# A helical minibinder against a winged helix-turn-helix regulator

An arginine stands among the leucines and isoleucines of this binding site, offering both a charged tip and a long stem to pack against. It belongs to the target, a winged helix-turn-helix transcriptional regulator from a Candidatus Bathyarchaeota archaeon.

Target sequence: MSITLSPIGREDIKNLETALLIETLFRKDVLEALKDPSQRITWLTSLGIAAGALAREKAKMTIRQIAEELGISEATVRSHLTGKTKAGQLVRETYEKFLKEGVTMKSLEILLSKDEINNKINELENTIEELKKKLEELKNLLK

Starting binder, with 64 residues and two helices at the interface: DDDSDDESEEFRLMLAVAAAVQVFFDAERKARKNGGDEEEEEEVEEAAKRLDELLDPFFDLAYN

Co-folded model of the target and the binder:
């Protein structure tokens, strides 16, 4: 249930990386940026790299080790870790929030259910179709 | 009128979005590390498509 903010092993790193990513992703300003579909995937990729880089920095990995594990250049790693990128700034803000307030239980539930959530995507796709239908019915009632 | 039901649906949709995001990041990182052959790029594209399919209803629910 707990996420360490000073990871030692690979499982600790992966858990911190995921917590940073999920908590940052559902920030209101980040969700606002994701409304633009033309930049959505580029933005998410940057967030994932920034989260992975920060978690590995906290595990005391070198810039070279981080770059090799993430499959990116050392310059890109440095850019995220030094706050030259927006994704790097946001993920570091999330880390500082964890230091002050702890990791939220909602984020922890998401982390612990990764494999089950993949299976639930299909179930929720059906639910999403029902919600779209209900929204259309409500819009028609308003006409 | 019952806001708790809406928050429960939002949380379940957040779970689906989070899962789709994780699938996307795992696929994208794998493709990046392995040079991005056709199968790996197809996995990335499929994961991105799932994300788009989940995010549009999420924004409608949260921002409409």
């Amino acid at each position: 249930m707990s996420i360490t903010l000073s990871p030692i092993g690979r499982e600790d790193i992966k858990n911190l990386e995921t917590a940073l990513l999920i908590e940052t992703l559902f920030r209101k300003d980040v969700l606002e940026a994701l409304k633009d579909p033309s930049q959505r995937i580029t933005w998410l990729t940057s967030l994932g790299i920034a989260a992975g880089a920060l978690a590995r920095e906290k595990a005391k990995m070198t810039i070279r080790q981080i770059a090799e594990e993430l499959g990116i250049s050392e310059a890109t790693v440095r850019s995220h870790l030094t706050g030259k990128t927006k994704a790097g700034q946001l993920v570091r803000e999330t880390y500082e929030k964890f230091l002050k307030e702890g990791v939220t239980m909602k984020s922890l539930e998401i982390l612990l259910s990764k494999d089950e959530i993949n299976n639930k995507i299909n179930e929720l796709e059906n639910t999403i179709e029902e919600l779209k239908k209900k929204l259309e019915e409500l819009k028609n009632l308003l006409k | 009128d019952d806001d708790s039901d809406d928050e429960s649906e939002e949380f379940r949709l957040m779970l689906a979005v989070a899962a789709a995001v994780q699938v996307f990041f795992d696929a994208e990182r794998k493709a990046r590390k392995n040079g991005g052959d056709e199968e790996e790029e197809e996995e990335v594209e499929e994961a991105a498509k799932r994300l788009d399919e989940l995010l549009d209803p999420f924004f409608d629910l949260a921002y409409n």

All structures and binding changes described here come from computation, not measurement. Each step makes one or more replacements in the baseline, the best binder so far.

## Along the two helices

The first step is p.Phe24Tyr/p.Leu51Met. Binder Phe24 rests on target Ile41, and Leu51 grazes target Leu44. With these replacements, the binder is predicted to bind about as strongly. Tyr24 adds a hydrogen bond to target Thr45 and Met51 sits more firmly on target Leu44, but the extra contact brings no evident benefit. Neither is kept.

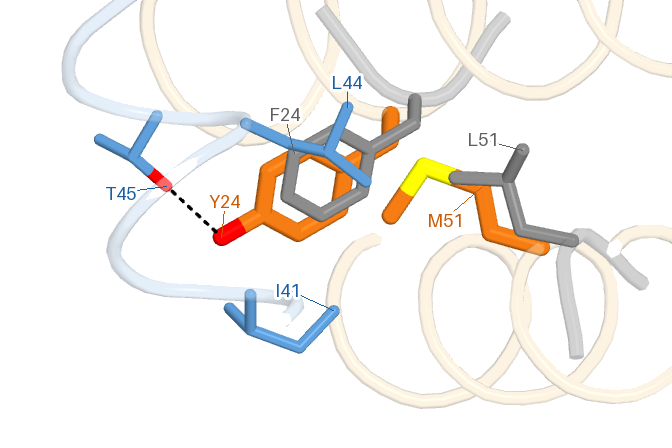
The p.Phe24Tyr/p.Leu51Met pair, with old side chains in gray, new ones in orange, and target Ile41, Leu44 and Thr45 in blue. These views use one predicted model apiece and draw its polar contacts as dashes; the text goes by what most predictions agree on, which may be fewer bonds.

Next, p.Asp52Asn neutralizes an aspartate that forms a salt bridge with target Arg40. The prediction flags a possible no-op for affinity, and Asp52 stays. Asn52 hydrogen-bonds to the same arginine, which suggests that a neutral polar partner can suffice.

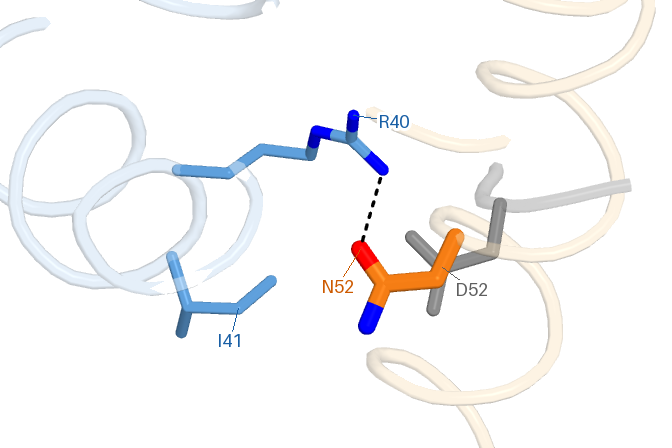
The p.Asp52Asn replacement beside target Arg40 and Ile41.

The p.Arg12His replacement changes a residue with no lasting target contact. The computed outcome is no real change in binding, so the baseline stands. Histidine finds no steady partner either, which probably explains the indifference.

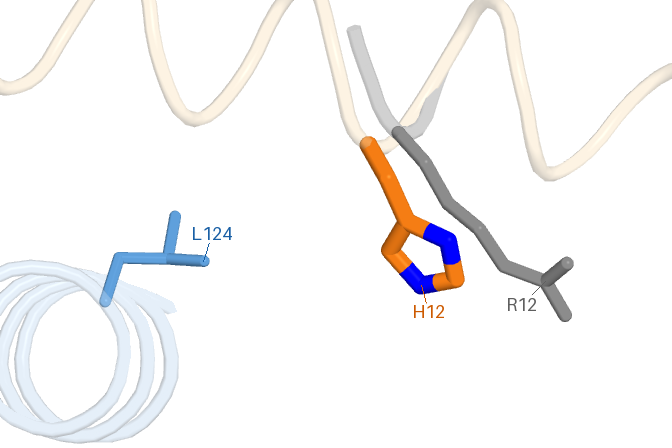
The p.Arg12His replacement, with target Leu124.

## Around target Glu17 and Leu70

In p.Arg29Ile, the outgoing arginine lies against target Leu70 and pairs with target Glu17, but is also near the positive target Arg56. In this binder, the replacement is predicted to boost binding, and it joins the baseline. Ile29 keeps the Leu70 contact, binder Phe25 gains target Ile49, and binder Asp26 forms a salt bridge with target Lys14 while approaching the like-charged Glu17. Relief from Arg56 and a compact nonpolar fit may outweigh the lost ion pair.

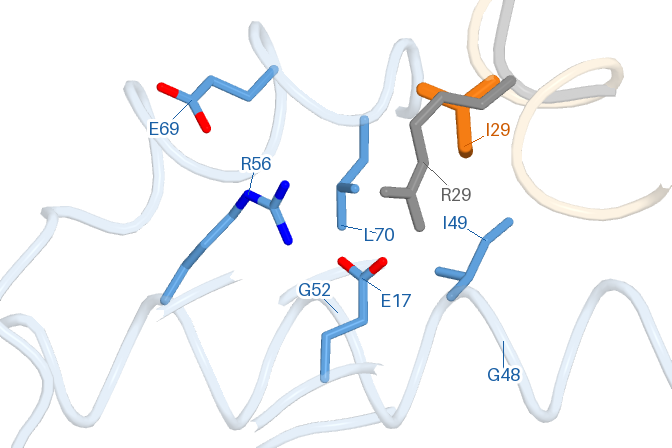
The p.Arg29Ile replacement among target Glu17, Ile49, Arg56 and Leu70.

At the same position, p.Ile29Tyr exchanges the isoleucine on target Leu70 for an aromatic residue. Edited this way, the binder is expected to bind less strongly, so Ile29 stays. Tyrosine still touches Leu70, but binder Phe25 loses target Ile49. As that contact is also absent with arginine, longer side chains here may disturb the neighboring packing.

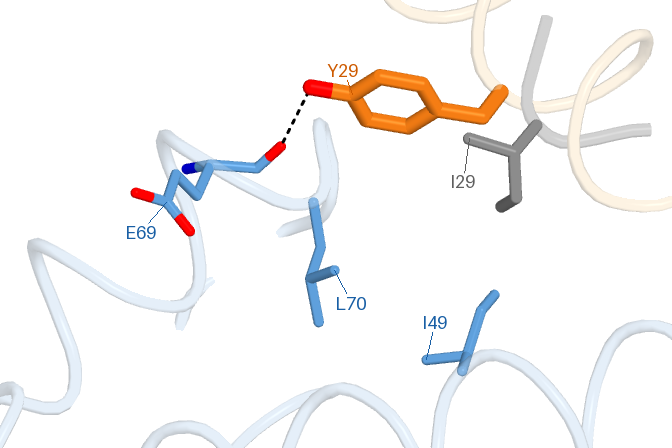
The p.Ile29Tyr replacement near target Ile49, Glu69 and Leu70.

The p.Phe25Arg/p.Asp52Asn step changes a ring seated among target Glu17, Leu21, Gly48 and Ile49, plus an aspartate paired with target Arg40. The modelled flag is a possible affinity loss, and both are dropped. Asn52 again hydrogen-bonds to Arg40. Arg25 pairs with target Glu17 and bonds to the Gly48 backbone, but gives up Leu21 and Ile49 and lies near the positive target Lys14 and Arg56. Since p.Asp52Asn is neutral on the earlier baseline, Arg25 is the likelier cause.

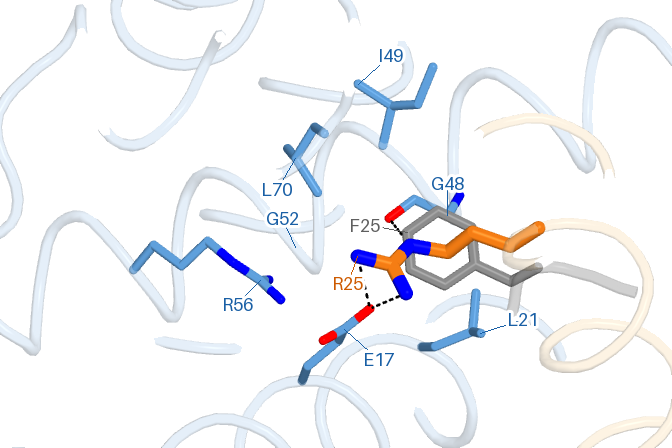
The p.Phe25Arg replacement among target Glu17, Leu21, Gly48, Ile49 and Arg56.

In p.Gln22Ser/p.Asp52Asn, the same partner of target Arg40 changes along with a glutamine lying on target Thr18. The predicted outcome is essentially unchanged binding, and neither is adopted. Ser22 hydrogen-bonds to target Lys114 and Asn52 to Arg40, while binder Ala19 and Arg50 reach target Ile121 and Asn122, respectively. These gains may simply offset what is given up.

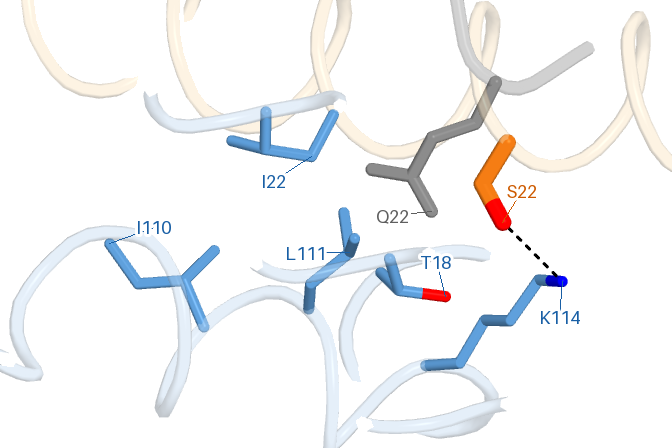
The p.Gln22Ser replacement near target Thr18, Ile22, Ile110 and Lys114.

The p.Val17Met/p.Arg32Tyr step alters two separate patches: binder Val17 touches target Phe26, and binder Arg32 lies along the target loop at Gly71 and Ile72. In this binder, the pair is predicted to reduce binding sharply, and it is discarded. The variant cannot be placed reliably on the target, so contacts cannot explain the loss or assign it to either replacement.

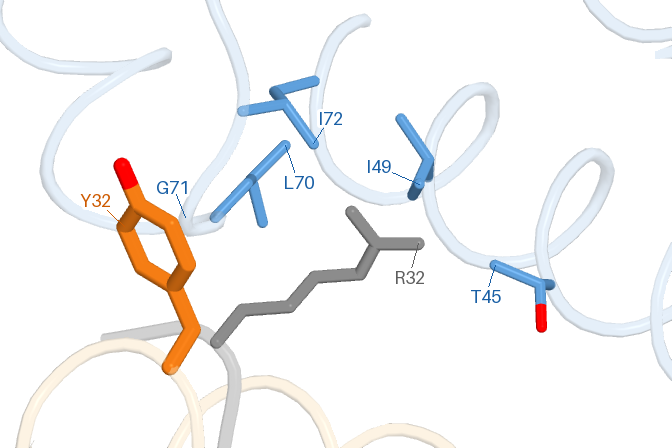
The p.Arg32Tyr replacement, with target Thr45, Ile49, Leu70, Gly71 and Ile72.

With p.Glu28Asn, a glutamate resting on target Thr45 becomes shorter and neutral. The edited binder is expected to bind about as strongly, and Glu28 remains. Asn28 only brushes Thr45, suggesting that this contact contributes little.

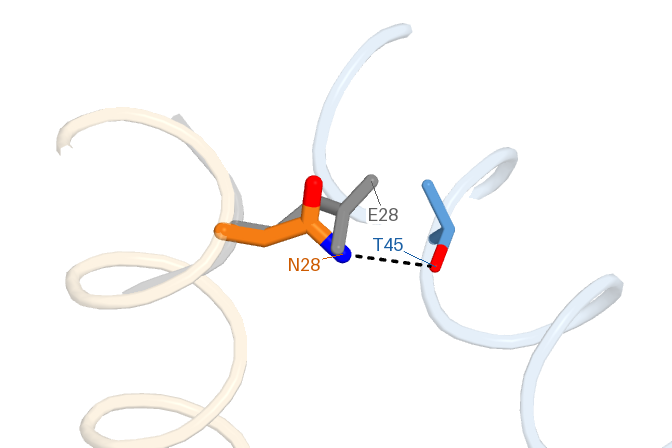
The p.Glu28Asn replacement beside target Thr45.

Now p.Phe25Arg comes alone, removing the ring from target Glu17, Leu21, Gly48 and Ile49. The prediction flags a possible affinity loss, so Phe25 stays. Arginine again pairs with Glu17 and bonds to the Gly48 backbone near target Arg56, while binder Val21 loses target Leu25 and Leu44. This isolates the cost of Arg25: its polar bonds apparently cannot repay lost nonpolar packing and a nearby like charge.

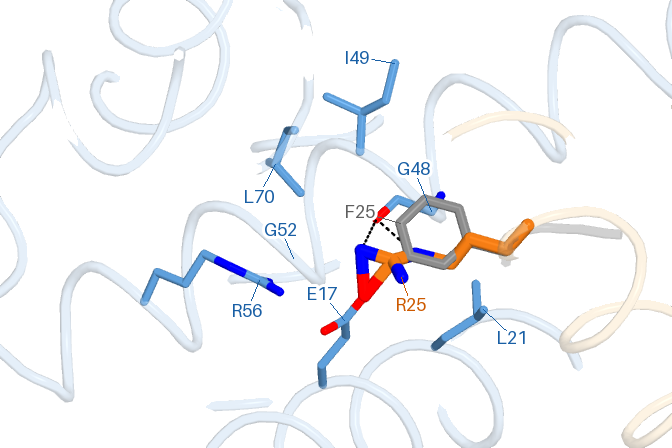
The lone p.Phe25Arg replacement, with target Glu17, Leu21, Gly48, Ile49 and Arg56.

In p.Gln22Ser/p.Lys33Arg, the old glutamine touches target Thr18 and the old lysine skims target Glu68 through Gly71. The computed outcome is no real change in binding, and the baseline holds. Ser22 meets target Lys114. Arg33 rests on target Glu69 and bonds to its backbone, but proximity to target Arg10 may cancel any benefit.

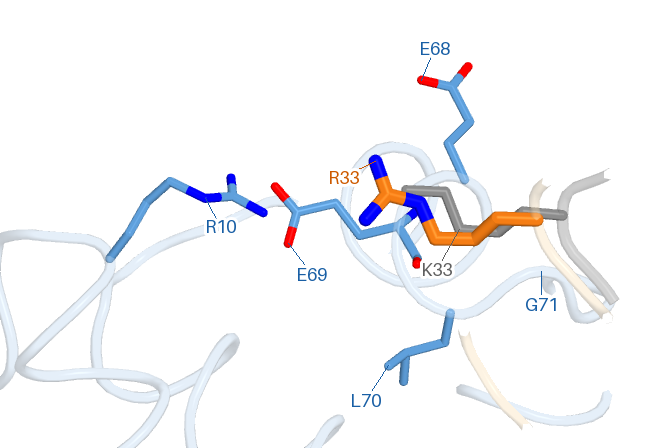
The p.Lys33Arg replacement near target Arg10 and Glu68 through Gly71.

## The target surface from Leu31 to Leu44

The p.Leu51Val/p.Phe59Tyr step changes a leucine now packed against target Leu44 and a ring touching target Leu31, Leu34 and Lys35. In this binder, the pair boosts predicted binding, and both enter the baseline. Val51 scarcely reaches Leu44. Tyr59 lies against Leu31 and Lys35 and hydrogen-bonds to their backbones. Those bonds are a tempting explanation, but this step cannot separate the replacements.

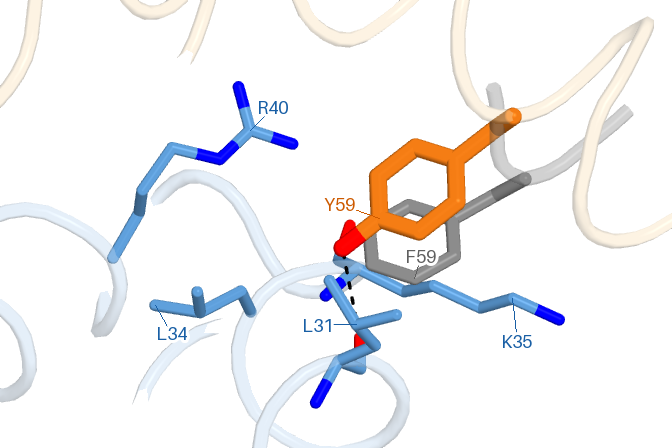
The p.Phe59Tyr replacement beside target Leu31, Leu34, Lys35 and Arg40.

The reversal p.Tyr59Phe removes the hydroxyl from the ring bonded to target Leu31 and Lys35. So edited, the binder is predicted to bind about as strongly, and Tyr59 is retained. Phe59 regains target Leu34, and binder Asp56 pairs with target Arg40. The backbone bonds seem dispensable, which points toward Val51 in the preceding gain, although its sparse contacts do not explain why.

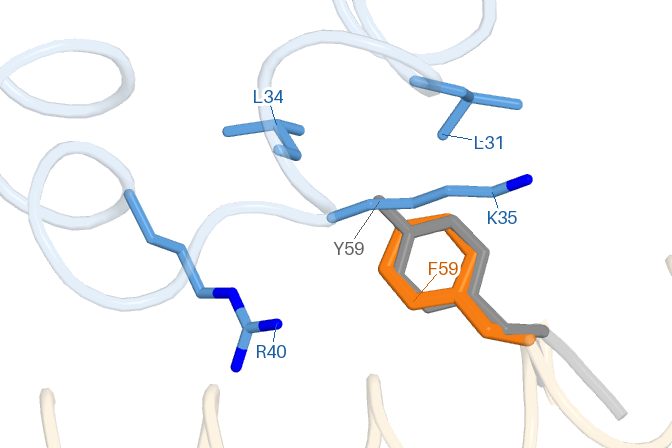
The p.Tyr59Phe replacement beside target Leu31, Leu34, Lys35 and Arg40.

In p.Phe24Asn/p.Leu55Val, both side chains shrink: binder Phe24 touches target Ile41 and Leu44, and binder Leu55 leans on target Arg40. The modelled flag is a possible affinity gain, and both are carried forward. Asn24 only grazes target Ile41 and Thr45, and Val55 stays on Arg40. Binder Val51 gains Ile41 and binder Asp56 pairs with Arg40, while Tyr59 loses its backbone bonds. Less bulk may let the helices settle differently, but neither replacement can be credited alone.

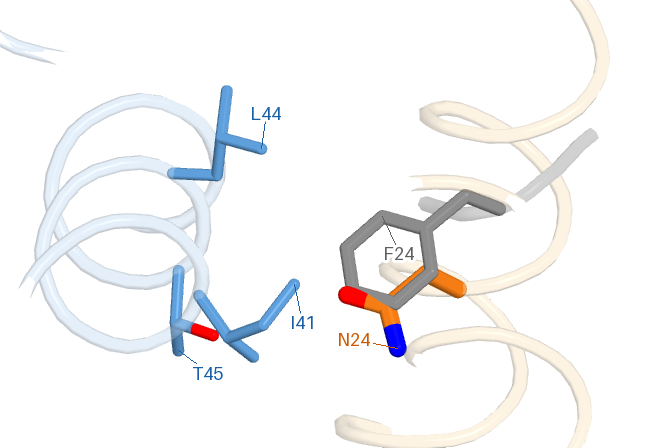
The p.Phe24Asn replacement near target Ile41, Leu44 and Thr45.

Then p.Val55Phe puts a ring in place of the valine touching target Arg40. The predicted outcome is a gain in binding, and Phe55 joins the baseline. It retains Arg40 and also reaches target Leu31, Leu34 and Lys35. The broad ring probably covers the leucines and the nonpolar stems of the basic residues better than either leucine or valine does.

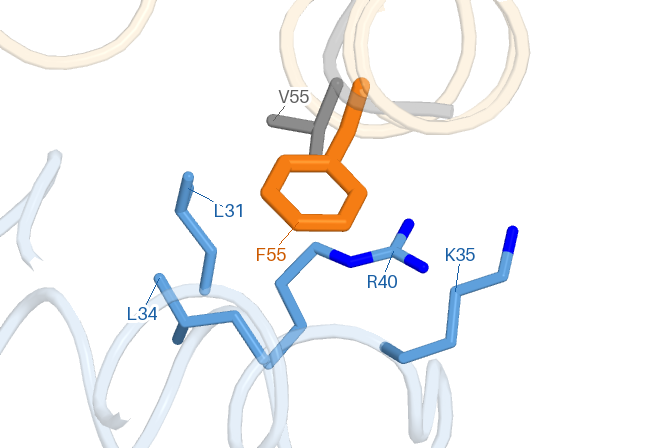
The p.Val55Phe replacement among target Leu31, Leu34, Lys35 and Arg40.

## The rim of the interface

In p.Lys33Arg/p.Tyr59Phe, the lysine starts on target Glu69 and the tyrosine on target Leu31 and Lys35. In this binder, the pair reduces predicted binding and is not kept. Arg33 bonds to the Glu69 backbone and Phe59 adds target Leu34, but binder Phe55 loses Leu31 and Lys35, and binder Ala18 loses target Phe26. Each replacement appears in an earlier neutral step, so the cost may depend on their combination or on the changed baseline.

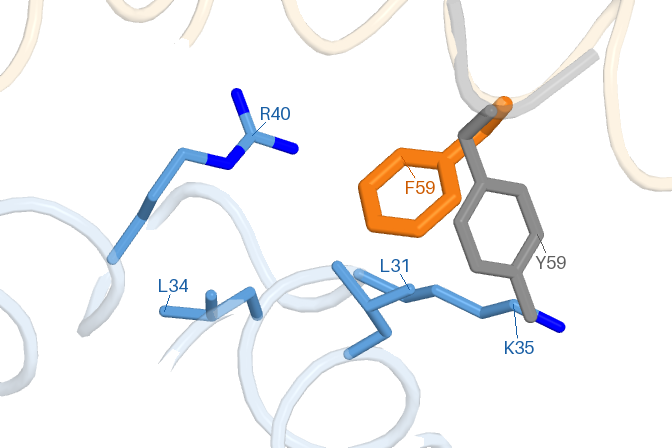
The p.Tyr59Phe replacement, with the old binder overlaid on the new pose, near target Leu31, Leu34, Lys35 and Arg40.

The p.Lys33Arg/p.Tyr63Asp step changes that lysine on target Glu69 together with a tyrosine lying on target Lys28 and Leu31. With these replacements, the binder is expected to bind less strongly, and the baseline stands. Arg33 stays on Glu69, while Asp63 hardly reaches target Lys35. Binder Tyr59 recovers its backbone bonds, yet Phe55 again loses target Leu31 and Ala18 loses target Phe26. Losing the ring may loosen this patch, but Arg33, shared with the previous step, could also be responsible.

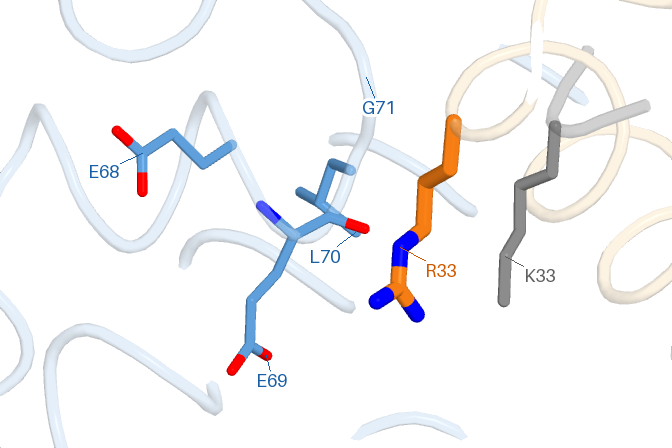
The p.Lys33Arg replacement beside target Glu68, Glu69, Leu70 and Gly71.

The p.Glu10Lys replacement reverses the charge of a residue with no stable target partner. The prediction flags a possible no-op for affinity, and Glu10 stays. Lysine makes no steady contact either, and is probably too distant to matter.

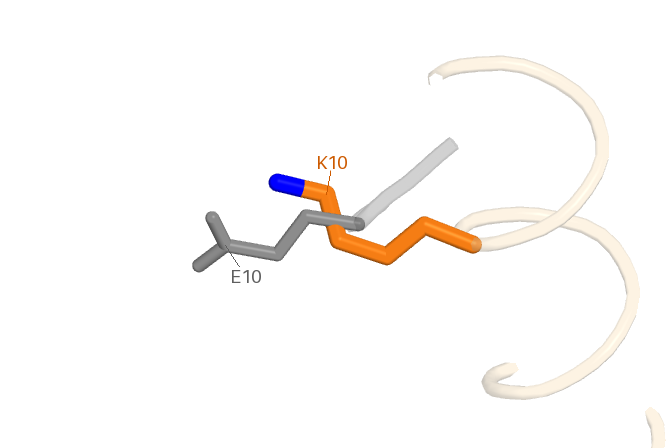
The p.Glu10Lys replacement, with no target residue near enough to draw.

## The whole interface

The best design carries p.Phe24Asn/p.Arg29Ile/p.Leu51Val/p.Leu55Phe/p.Phe59Tyr. Its predicted binding is far better than that of the starting binder, and its interface is modelled with confidence.

Final sequence: DDDSDDESEEFRLMLAVAAAVQVNFDAEIKARKNGGDEEEEEEVEEAAKRVDELFDPFYDLAYN

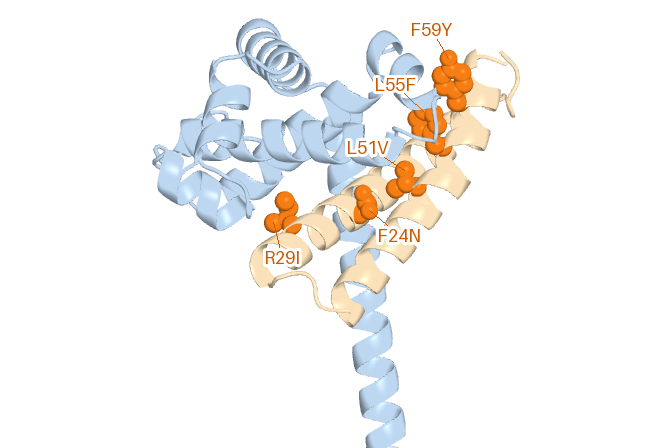
The final complex, with the target in pale blue, the binder in pale orange, and side chains that differ from the start as orange spheres.

On the binder's first helix, the predictions favor nonpolar packing: Phe25 against target Leu21, Gly48 and Ile49, and a compact Ile29 on target Leu70. Binder Met14, Val17, Ala18 and Val21 cover the patch around target Leu25 and Phe26, though none is tested alone.

On the second helix, they favor an aromatic Phe55 spanning target Leu31, Leu34, Lys35 and Arg40, with the rings of binder Phe58, Tyr59 and Tyr63 alongside. Binder Asp52 and Asp56 pair with Arg40, although asparagine is tolerated at 52. Smaller residues at binder positions 24 and 51 accompany predicted gains, each as part of a pair.

The predictions disfavor arginine at binder positions 25 and 29, near target Arg56, and tyrosine at 29. They also argue against p.Val17Met/p.Arg32Tyr, and against combining Arg33 with Phe59 or Asp63. Overall, they favor well-fitted nonpolar contact more consistently than an added hydrogen bond or salt bridge.